How does an antibody hold on to a helical surface crowded with carboxylates? Burying an aspartate or glutamate is costly unless something replaces its hydrogen bonds to water, while the hydrophobic side chains lying among these acids need nonpolar partners. That is the problem posed by our target, an ABC transporter C-terminal domain-containing protein from Streptomyces.

Target sequence: EERPAAAVSAKDGRAAKKELQKIERRLDKIAGRETTLHQQIADNATDFEKVAKLDAELRELGGERDELEMRWLELAEDA

Starting antibody Fv: VH: EVQLVESGGSVVQPGRALRLSCAASGITFSSDSMYWVRQAPGKGLEWLGYISSAGTYIYYADSVKGRFTISRDNSKNTLYLQMNSLRIEDTAVYYCAKAGEYGIRARFAMDVWGQGTTVTVSS VL: QSVLTQPRSVSGSPGQSVTISCTGTSSDVGRYNLVSWYQQHPGKAPKFMIYDVSKRASGVPDRFSGSKSGNTASLIISGLQAEDEADYYCSSAASPSRQVFGGGTQLTVL

Predicted complex (target, then binder):
């Protein structure tokens, strides 16, 4: 979708700001979950099957974090 | 305490390669985006590149694109900078830096820096 | 490579205030509210001072403050102390994939 810069409205700016806030809340939840997962890995270090599952979840969260951060920066125009 | 320690800097001739390492401690490294920055003698800071927490996104400054490669090994809490085809103008102190922790806006700032490792490229 | 414009040097006396400017373009400083400031004493690594234009890093005294207007960000240091003598660098997001530093400002406390 292509729009002239002058046609970008205050409505588009408000929608972007709301999406940025939604991304920020999700990133906060991811950080909290990552903290919990690292504690669980430390508590279960000799249970290799459990550690493997926890580590897989950490990798999935890291990928989601990467995607959200990039989307956040793409949307962050004077917001 | 969060600490970042760079290593691998040395004196080399033009055209050679070096790999720098940045060892992280006191953090959950896999949750942090990382940066490389350099500073030539008597000059200012130059942003070199970025790598996201999972390594999915890697970006480079135009001055080093194609010659430098950023990578990370989250199992070893280590960030790397592979420098190929080194030039005299690559002479600098090389720093690694960590993204800020509190909120997404801090993630685009560099809150912890290493002490730097010196690369000298001369004939 | 783009460099944000900072004065080469500024000076002030103990107890006074100084302002260090950081001028970019509508594509970086003017586009994003992602400006940071760093202090660097000789022979040392940079120290994180300000992010998000005006937010102080943990442990940074409130005599350091930041602001932005249009394409220019400012670091304001009030109540100057001898230890503030250092180089100061700004940075800004320049695109989704790039950040850029200013050229640096040498602050002398007379």
């Amino acid at each position: 979708e292509e729009r002239p810069a002058a046609a970008v409205s205050a409505k588009d700016g408000r929608a972007a700001k709301k999406e940025l806030q939604k991304i920020e809340r999700r990133l906060d939840k991811i950080a909290g979950r990552e903290t919990t997962l690292h504690q669980q890995i430390a508590d279960n270090a000799t249970d290799f099957e459990k550690v493997a599952k926890l580590d897989a979840e950490l990798r999935e969260l890291g990928g989601e974090r990467d995607e959200l951060e990039m989307r956040w920066l793409e949307l962050a125009e004077d917001a | 305490e969060v600490q970042l320690v760079e290593s691998g800097g040395s004196v080399v001739q033009p055209g050679r390669a070096l790999r720098l390492s940045c060892a992280a401690s006191g953090i959950t490294f896999s949750s942090d985006s990382m940066y490389w920055v350099r500073q030539a003698p008597g000059k200012g800071l130059e942003w070199l590149g970025y790598i996201s927490s999972a390594g999915t996104y890697i970006y480079y400054a135009d001055s080093v694109k194609g010659r430098f490669t950023i990578s990370r090994d989250n199992s070893k809490n280590t960030l790397y900078l592979q420098m190929n085809s080194l030039r005299i103008e690559d002479t600098a102190v090389y720093y690694c830096a960590k993204a800020g922790e509190y909120g997404i806006r801090a993630r685009f700032a560099m809150d912890v820096w290493g002490q730097g490792t010196t690369v000298t490229v001369s004939s | 490579q783009s460099v944000l414009t900072q004065p080469r040097s500024v000076s002030g006396s103990p107890g006074q205030s100084v302002t260090i400017s950081c001028t970019g373009t509508s594509s970086d400083v003017g586009r994003y509210n992602l400006v940071s400031w760093y202090q660097q004493h000789p022979g040392k690594a940079p120290k994180f001072m300000i992010y998000d234009v005006s937010k102080r890093a943990s442990g940074v005294p409130d005599r350091f403050s930041g602001s932005k207007s249009g394409n220019t960000a400012s670091l304001i240091i009030s109540g100057l102390q001898a230890e503030d003598e250092a180089d100061y660098y700004c940075s800004s997001a320049a695109s989704p994939s790039r950040q850029v530093f200013g050229g640096g400002t040498q602050l002398t406390v007379l």

Every structure and binding outcome here is a computed prediction, with no measurement behind it. Numbering runs sequentially along each chain. Antibody residues carry VH or VL, and all others belong to the target. Each round mutates the reference, the best design so far, and is compared with it.

## Round 1: VH Phe108Leu

VH Phe108, in CDR-H3, rests against Trp72 and Leu73. The leucine variant is predicted to bind as strongly as the reference, so it is not adopted. Leucine reaches both residues, although VL Tyr32 loses touch with Leu73. An aromatic ring seems unnecessary here.

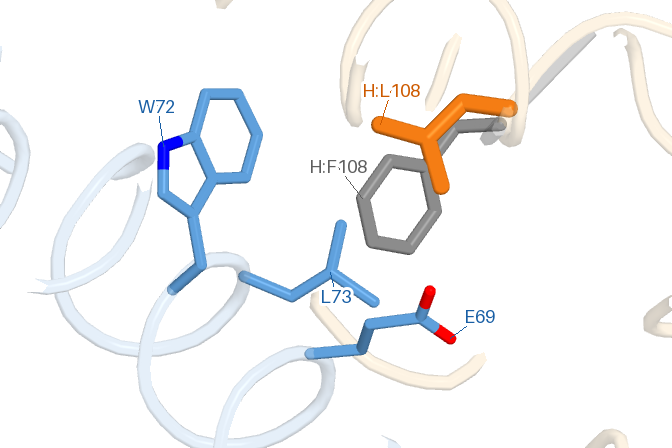
VH Phe108Leu beside Glu69, Trp72 and Leu73, with the old side chain gray, the new one orange and target residues blue. Dashes in these pictures mark polar contacts in a single prediction; the description keeps to bonds found in a majority of the models.

## Round 2: VH Arg107Lys

VH Arg107, in CDR-H3, forms a salt bridge with Glu69 but sits near the like charge of Arg65. With lysine, the interface is predicted to bind no differently, and arginine stays. The salt bridge survives and the close approach to Arg65 disappears, suggesting that either cation serves and the repulsion costs little.

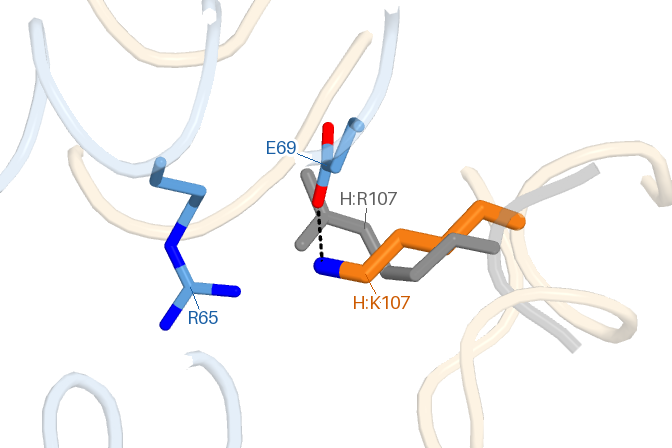
VH Arg107Lys with Arg65 and Glu69.

## Round 3: VH Thr28Gln

VH Thr28, in CDR-H1, leans on His38. The glutamine form is expected to grip the target just as tightly, leaving the reference unchanged. It adds a hydrogen bond to His38, but such a bond may merely replace one to water.

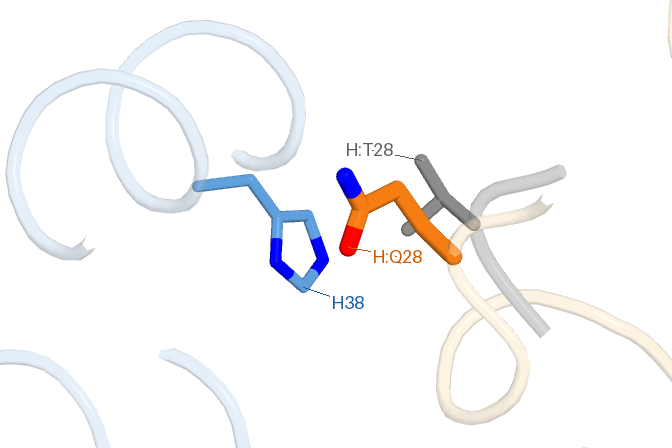
VH Thr28Gln next to His38.

## Round 4: VH Phe108Val/VL Tyr32Val

VH Phe108 covers Trp72 and Leu73, while VL Tyr32, in CDR-L1, meets Leu73 and Ala76. The double variant is computed to bind as strongly and is set aside. VH Val108 retains only Leu73, and VL Val32 makes no lasting contact. Apparently this patch can spare some packing.

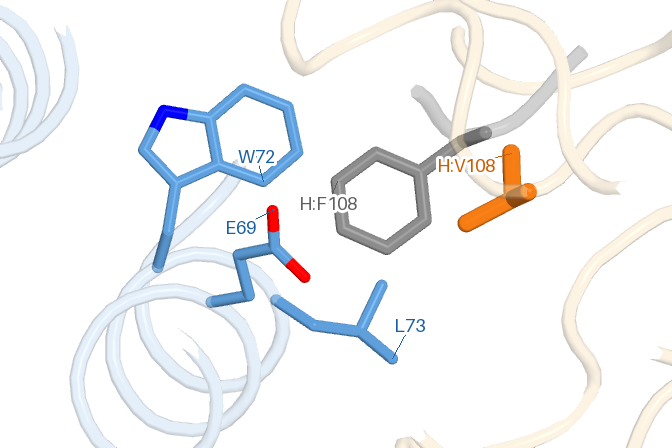
VH Phe108Val with Glu69, Trp72 and Leu73.

## Round 5: VH Ser53Arg

VH Ser53, in CDR-H2, hydrogen-bonds to Asp66 through both backbone and hydroxyl. With arginine, the modelled interface binds far worse, and the mutation is dropped. No reliable pose emerges, so the cause is a guess: the long side chain gives up the hydroxyl, may not fit, and could bring its charge near Arg65.

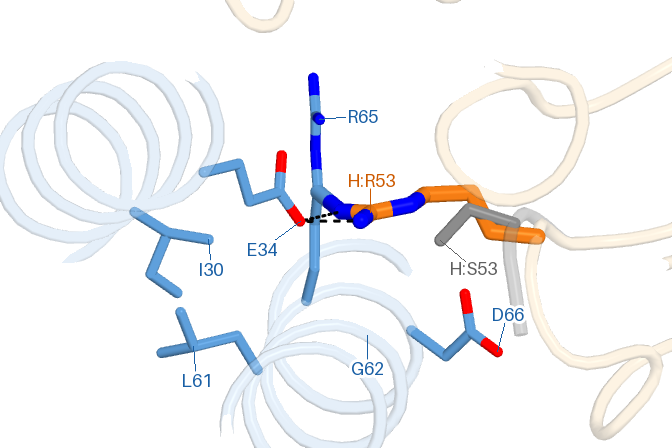
VH Ser53Arg amid Glu34, Gly62, Arg65 and Asp66.

## Round 6: VL Arg31Gln

VL Arg31, in CDR-L1, makes a salt bridge with Glu77 and a backbone hydrogen bond with Asp78. The glutamine form is predicted to grip just as tightly and is not kept. It hydrogen-bonds to the backbone of Ala76 and Glu77, and both it and VL Pro96 lie against Glu77. These contacts may compensate, or the salt bridge may be worth little.

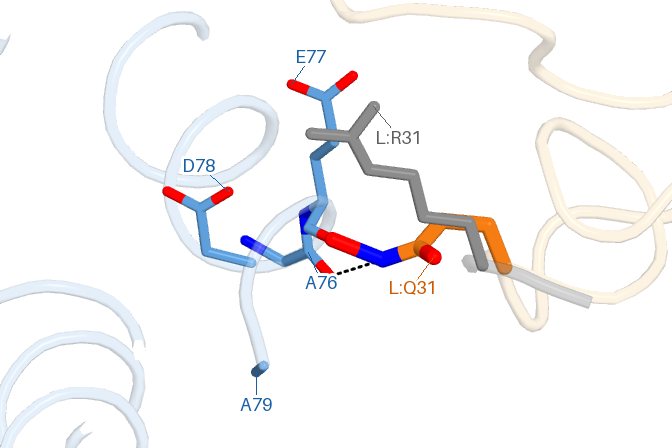
VL Arg31Gln beside Ala76, Glu77 and Asp78.

## Round 7: VH Phe108Ala

This mutation trims VH Phe108, the partner of Trp72 and Leu73, to a methyl group. The variant is predicted to bind less strongly, so phenylalanine remains. Its placement is too uncertain to read contacts from. Leucine and valine both still reach Leu73, and alanine is plausibly too short to fill that space.

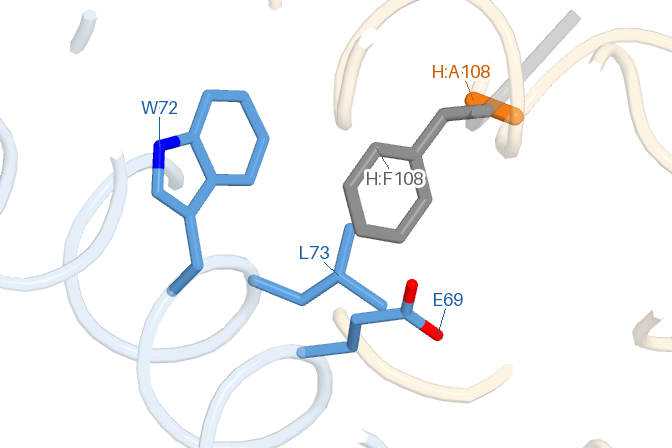
VH Phe108Ala with Glu69, Trp72 and Leu73.

## Round 8: VH Tyr50Asp

VH Tyr50, in CDR-H2, only grazes Glu69. With aspartate, the computed interface binds no differently, and the reference holds. The new residue has no stable target contact, and VL Pro96 loses Leu73 and Glu74. The added charge is perhaps too far from the target's acids to matter.

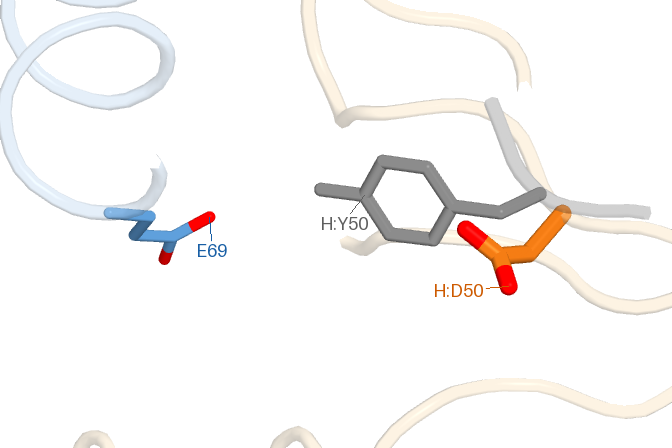
VH Tyr50Asp near Glu69.

## Round 9: VH Ile104Arg

VH Ile104, in CDR-H3, nestles among Glu24, Leu27, Glu69 and Trp72. The arginine form is expected to grip less tightly and is discarded. It yields no trustworthy pose. Despite the glutamates, this pocket likely needs a compact hydrophobic group against Leu27 and Trp72.

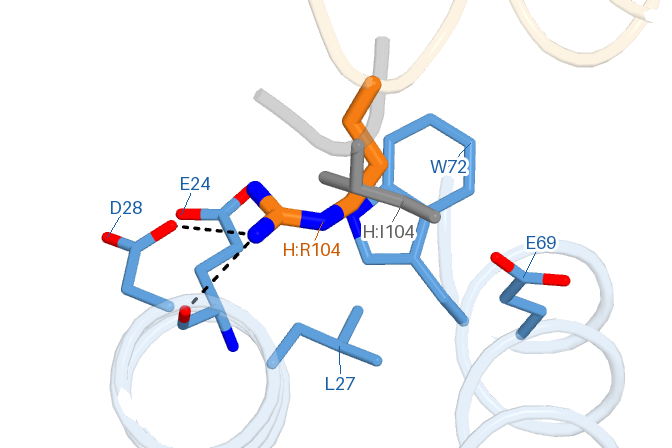
VH Ile104Arg among Glu24, Leu27, Glu69 and Trp72.

## Round 10: VH Arg105Phe/VL Arg31Pro

VH Arg105, in CDR-H3, lies against Trp72, and VL Arg31 bonds to Glu77 and Asp78. This variant is predicted to bind as strongly, so neither mutation carries forward. VH Phe105 still meets Trp72, while VL Pro31 loses its hold on the target. Elsewhere, VH Tyr50 gains Met70, VH Phe108 gains Glu69 and Met70, and VL Tyr32 loses Leu73. Gains may offset losses, but neither arginine looks essential.

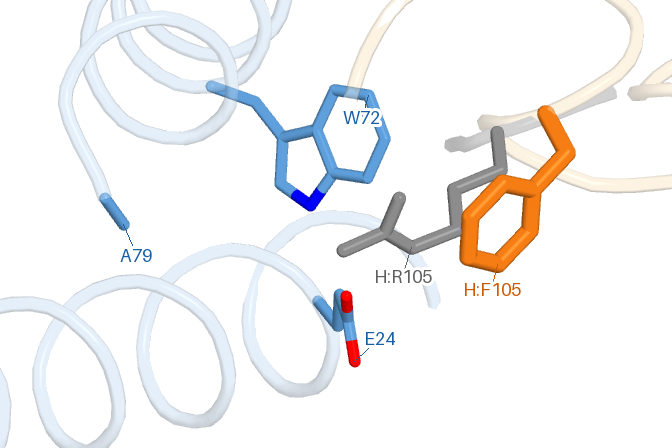
VH Arg105Phe with Glu24, Trp72 and Ala79.

## Round 11: VH Ile104His

Histidine now replaces VH Ile104 in the pocket of Glu24, Leu27, Glu69 and Trp72. The interface is predicted to bind worse, so isoleucine stays. The model cannot settle on a pose. A flat, polar ring is presumably, like arginine, a poor substitute for branched hydrocarbon.

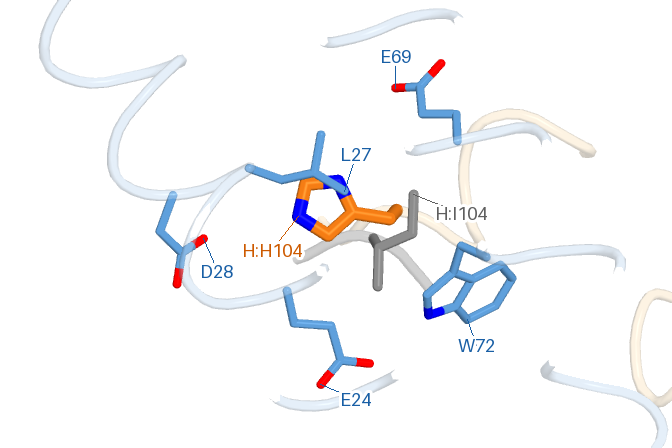
VH Ile104His among Glu24, Leu27, Glu69 and Trp72.

## Round 12: VH Ser33Asp/Ser52Asn

VH Ser33, in CDR-H1, just brushes Glu69, and VH Ser52, in CDR-H2, hydrogen-bonds to Asp66. The doubly mutated form is expected to grip far less tightly and is rejected. No dependable structure results. Aspartate could repel Glu69, and asparagine could disturb the bonding around Asp66, but this round cannot separate the two.

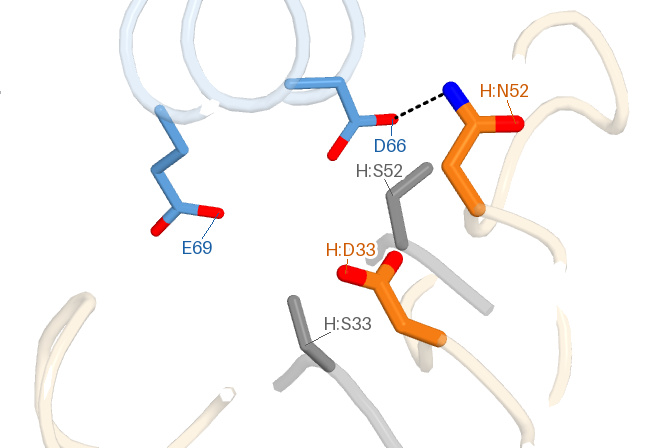
VH Ser33Asp/Ser52Asn with Asp66 and Glu69.

## Round 13: VH Thr56Ser/Phe108Val

VH Thr56, in CDR-H2, hydrogen-bonds to Asp66 through backbone and side chain, while VH Phe108 meets Trp72 and Leu73. The variant is computed to bind as strongly, and the starting design remains the reference. Serine preserves those bonds, so threonine's methyl group seems dispensable. Valine again keeps only Leu73, which VL Tyr32 no longer touches.

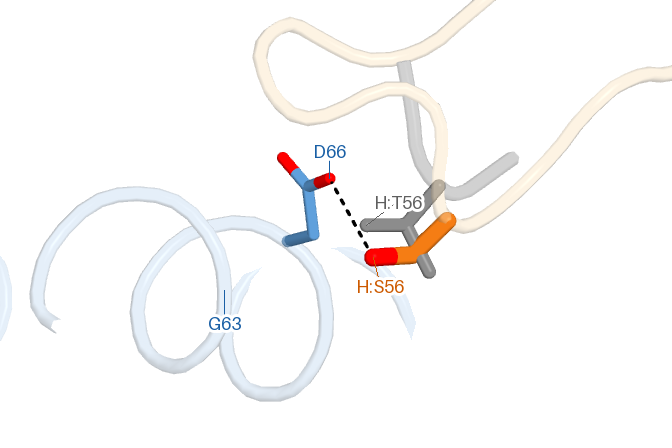
VH Thr56Ser beside Gly63 and Asp66.

## Round 14: VH Thr56Arg

This time VH Thr56, with its hydrogen bonds to Asp66, becomes arginine. The modelled interface binds better, making this the new reference. Arginine gives up the hydroxyl but keeps the backbone bond, lies along Gly63 and Asp66, and forms a salt bridge with Glu67. VH Tyr50 also picks up Met70. The gain likely comes from reaching another carboxylate while the backbone still holds Asp66.

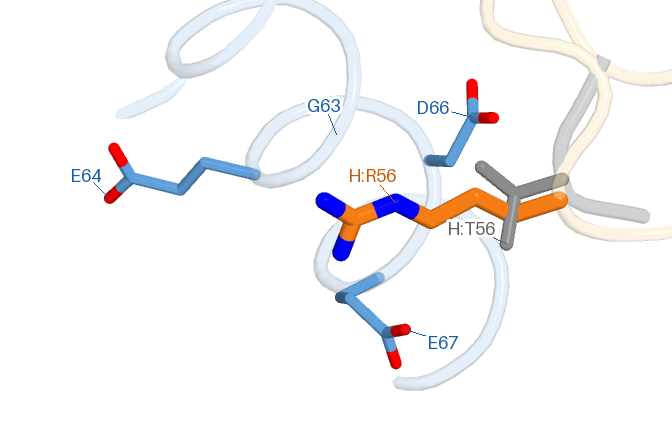
VH Thr56Arg with Gly63, Asp66 and Glu67.

## Round 15: VL Ala93Leu

VL Ala93, in CDR-L3, has no persistent contact with the target. The leucine form is predicted to grip more tightly and becomes the reference, retaining VH Arg56. Leucine reaches Leu73, and burying more of that hydrophobic surface plausibly outweighs the lost contact between VL Pro96 and Glu74.

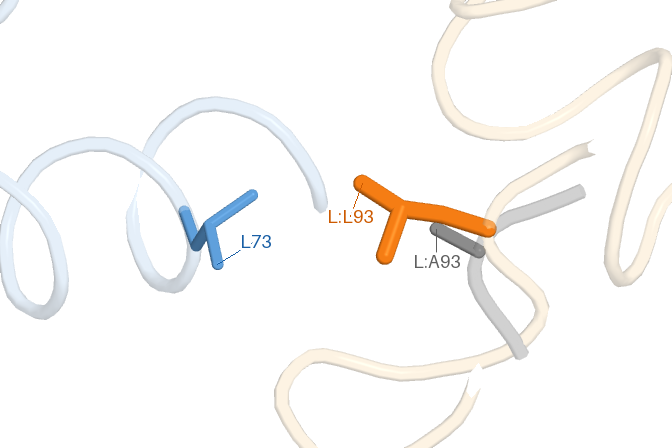
VL Ala93Leu next to Leu73.

## Round 16: VH Thr28His/Ala99Gly

VH Thr28 touches His38, while VH Ala99, in CDR-H3, has no steady partner on the target. The variant is expected to bind more strongly, and both mutations are kept. VH His28 still rests on His38, and VH Gly99 remains out of contact, so the contacts do not explain the gain. Ring packing or altered loop flexibility might contribute, but neither mutation can be credited alone.

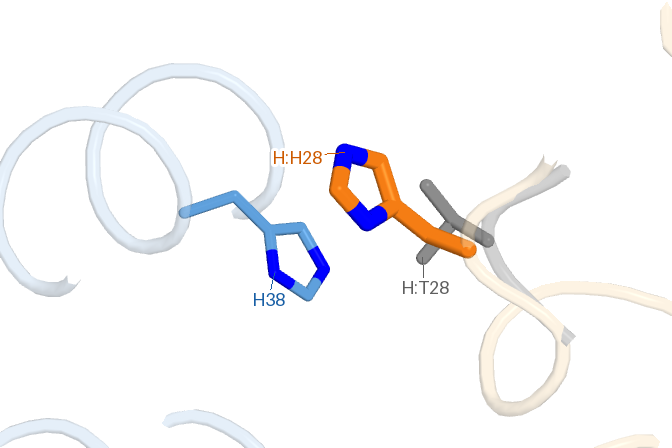
VH Thr28His next to His38.

The best design overall combines VH Thr28His/Thr56Arg/Ala99Gly with VL Ala93Leu. It is predicted to bind far better than the starting antibody, with moderate confidence in the modelled interface.

Final design: VH: EVQLVESGGSVVQPGRALRLSCAASGIHFSSDSMYWVRQAPGKGLEWLGYISSAGRYIYYADSVKGRFTISRDNSKNTLYLQMNSLRIEDTAVYYCAKGGEYGIRARFAMDVWGQGTTVTVSS VL: QSVLTQPRSVSGSPGQSVTISCTGTSSDVGRYNLVSWYQQHPGKAPKFMIYDVSKRASGVPDRFSGSKSGNTASLIISGLQAEDEADYYCSSLASPSRQVFGGGTQLTVL

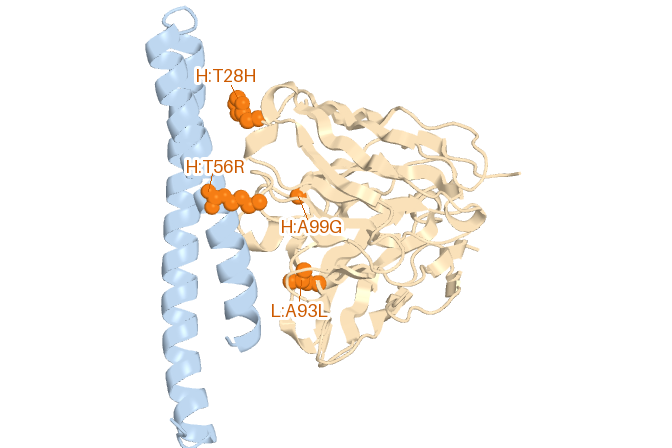
The final complex, with the target pale blue, the antibody pale orange and mutated side chains as orange spheres.

So what does this target want? The predictions favor a CDR-H2 loop that surrounds Asp66 with hydrogen bonds, using serines at VH 52 and 53, with arginine at VH 56 reaching Glu67. Either arginine or lysine at VH 107 can pair with Glu69.

They also favor hydrophobic cover: isoleucine at VH 104 against Leu27 and Trp72, a nonpolar side chain at least as large as valine at VH 108, leucine at VL 93 against Leu73, and the existing VH tyrosines over Met70. VH His28 and Gly99 are supported only as a pair, while VL 31 is forgiving.

Avoid arginine at VH 53, arginine or histidine at VH 104, alanine at VH 108, and the VH Ser33Asp/Ser52Asn combination. Even on this acidic surface, added positive charge appears to help only where it can reach a carboxylate without displacing a close fit.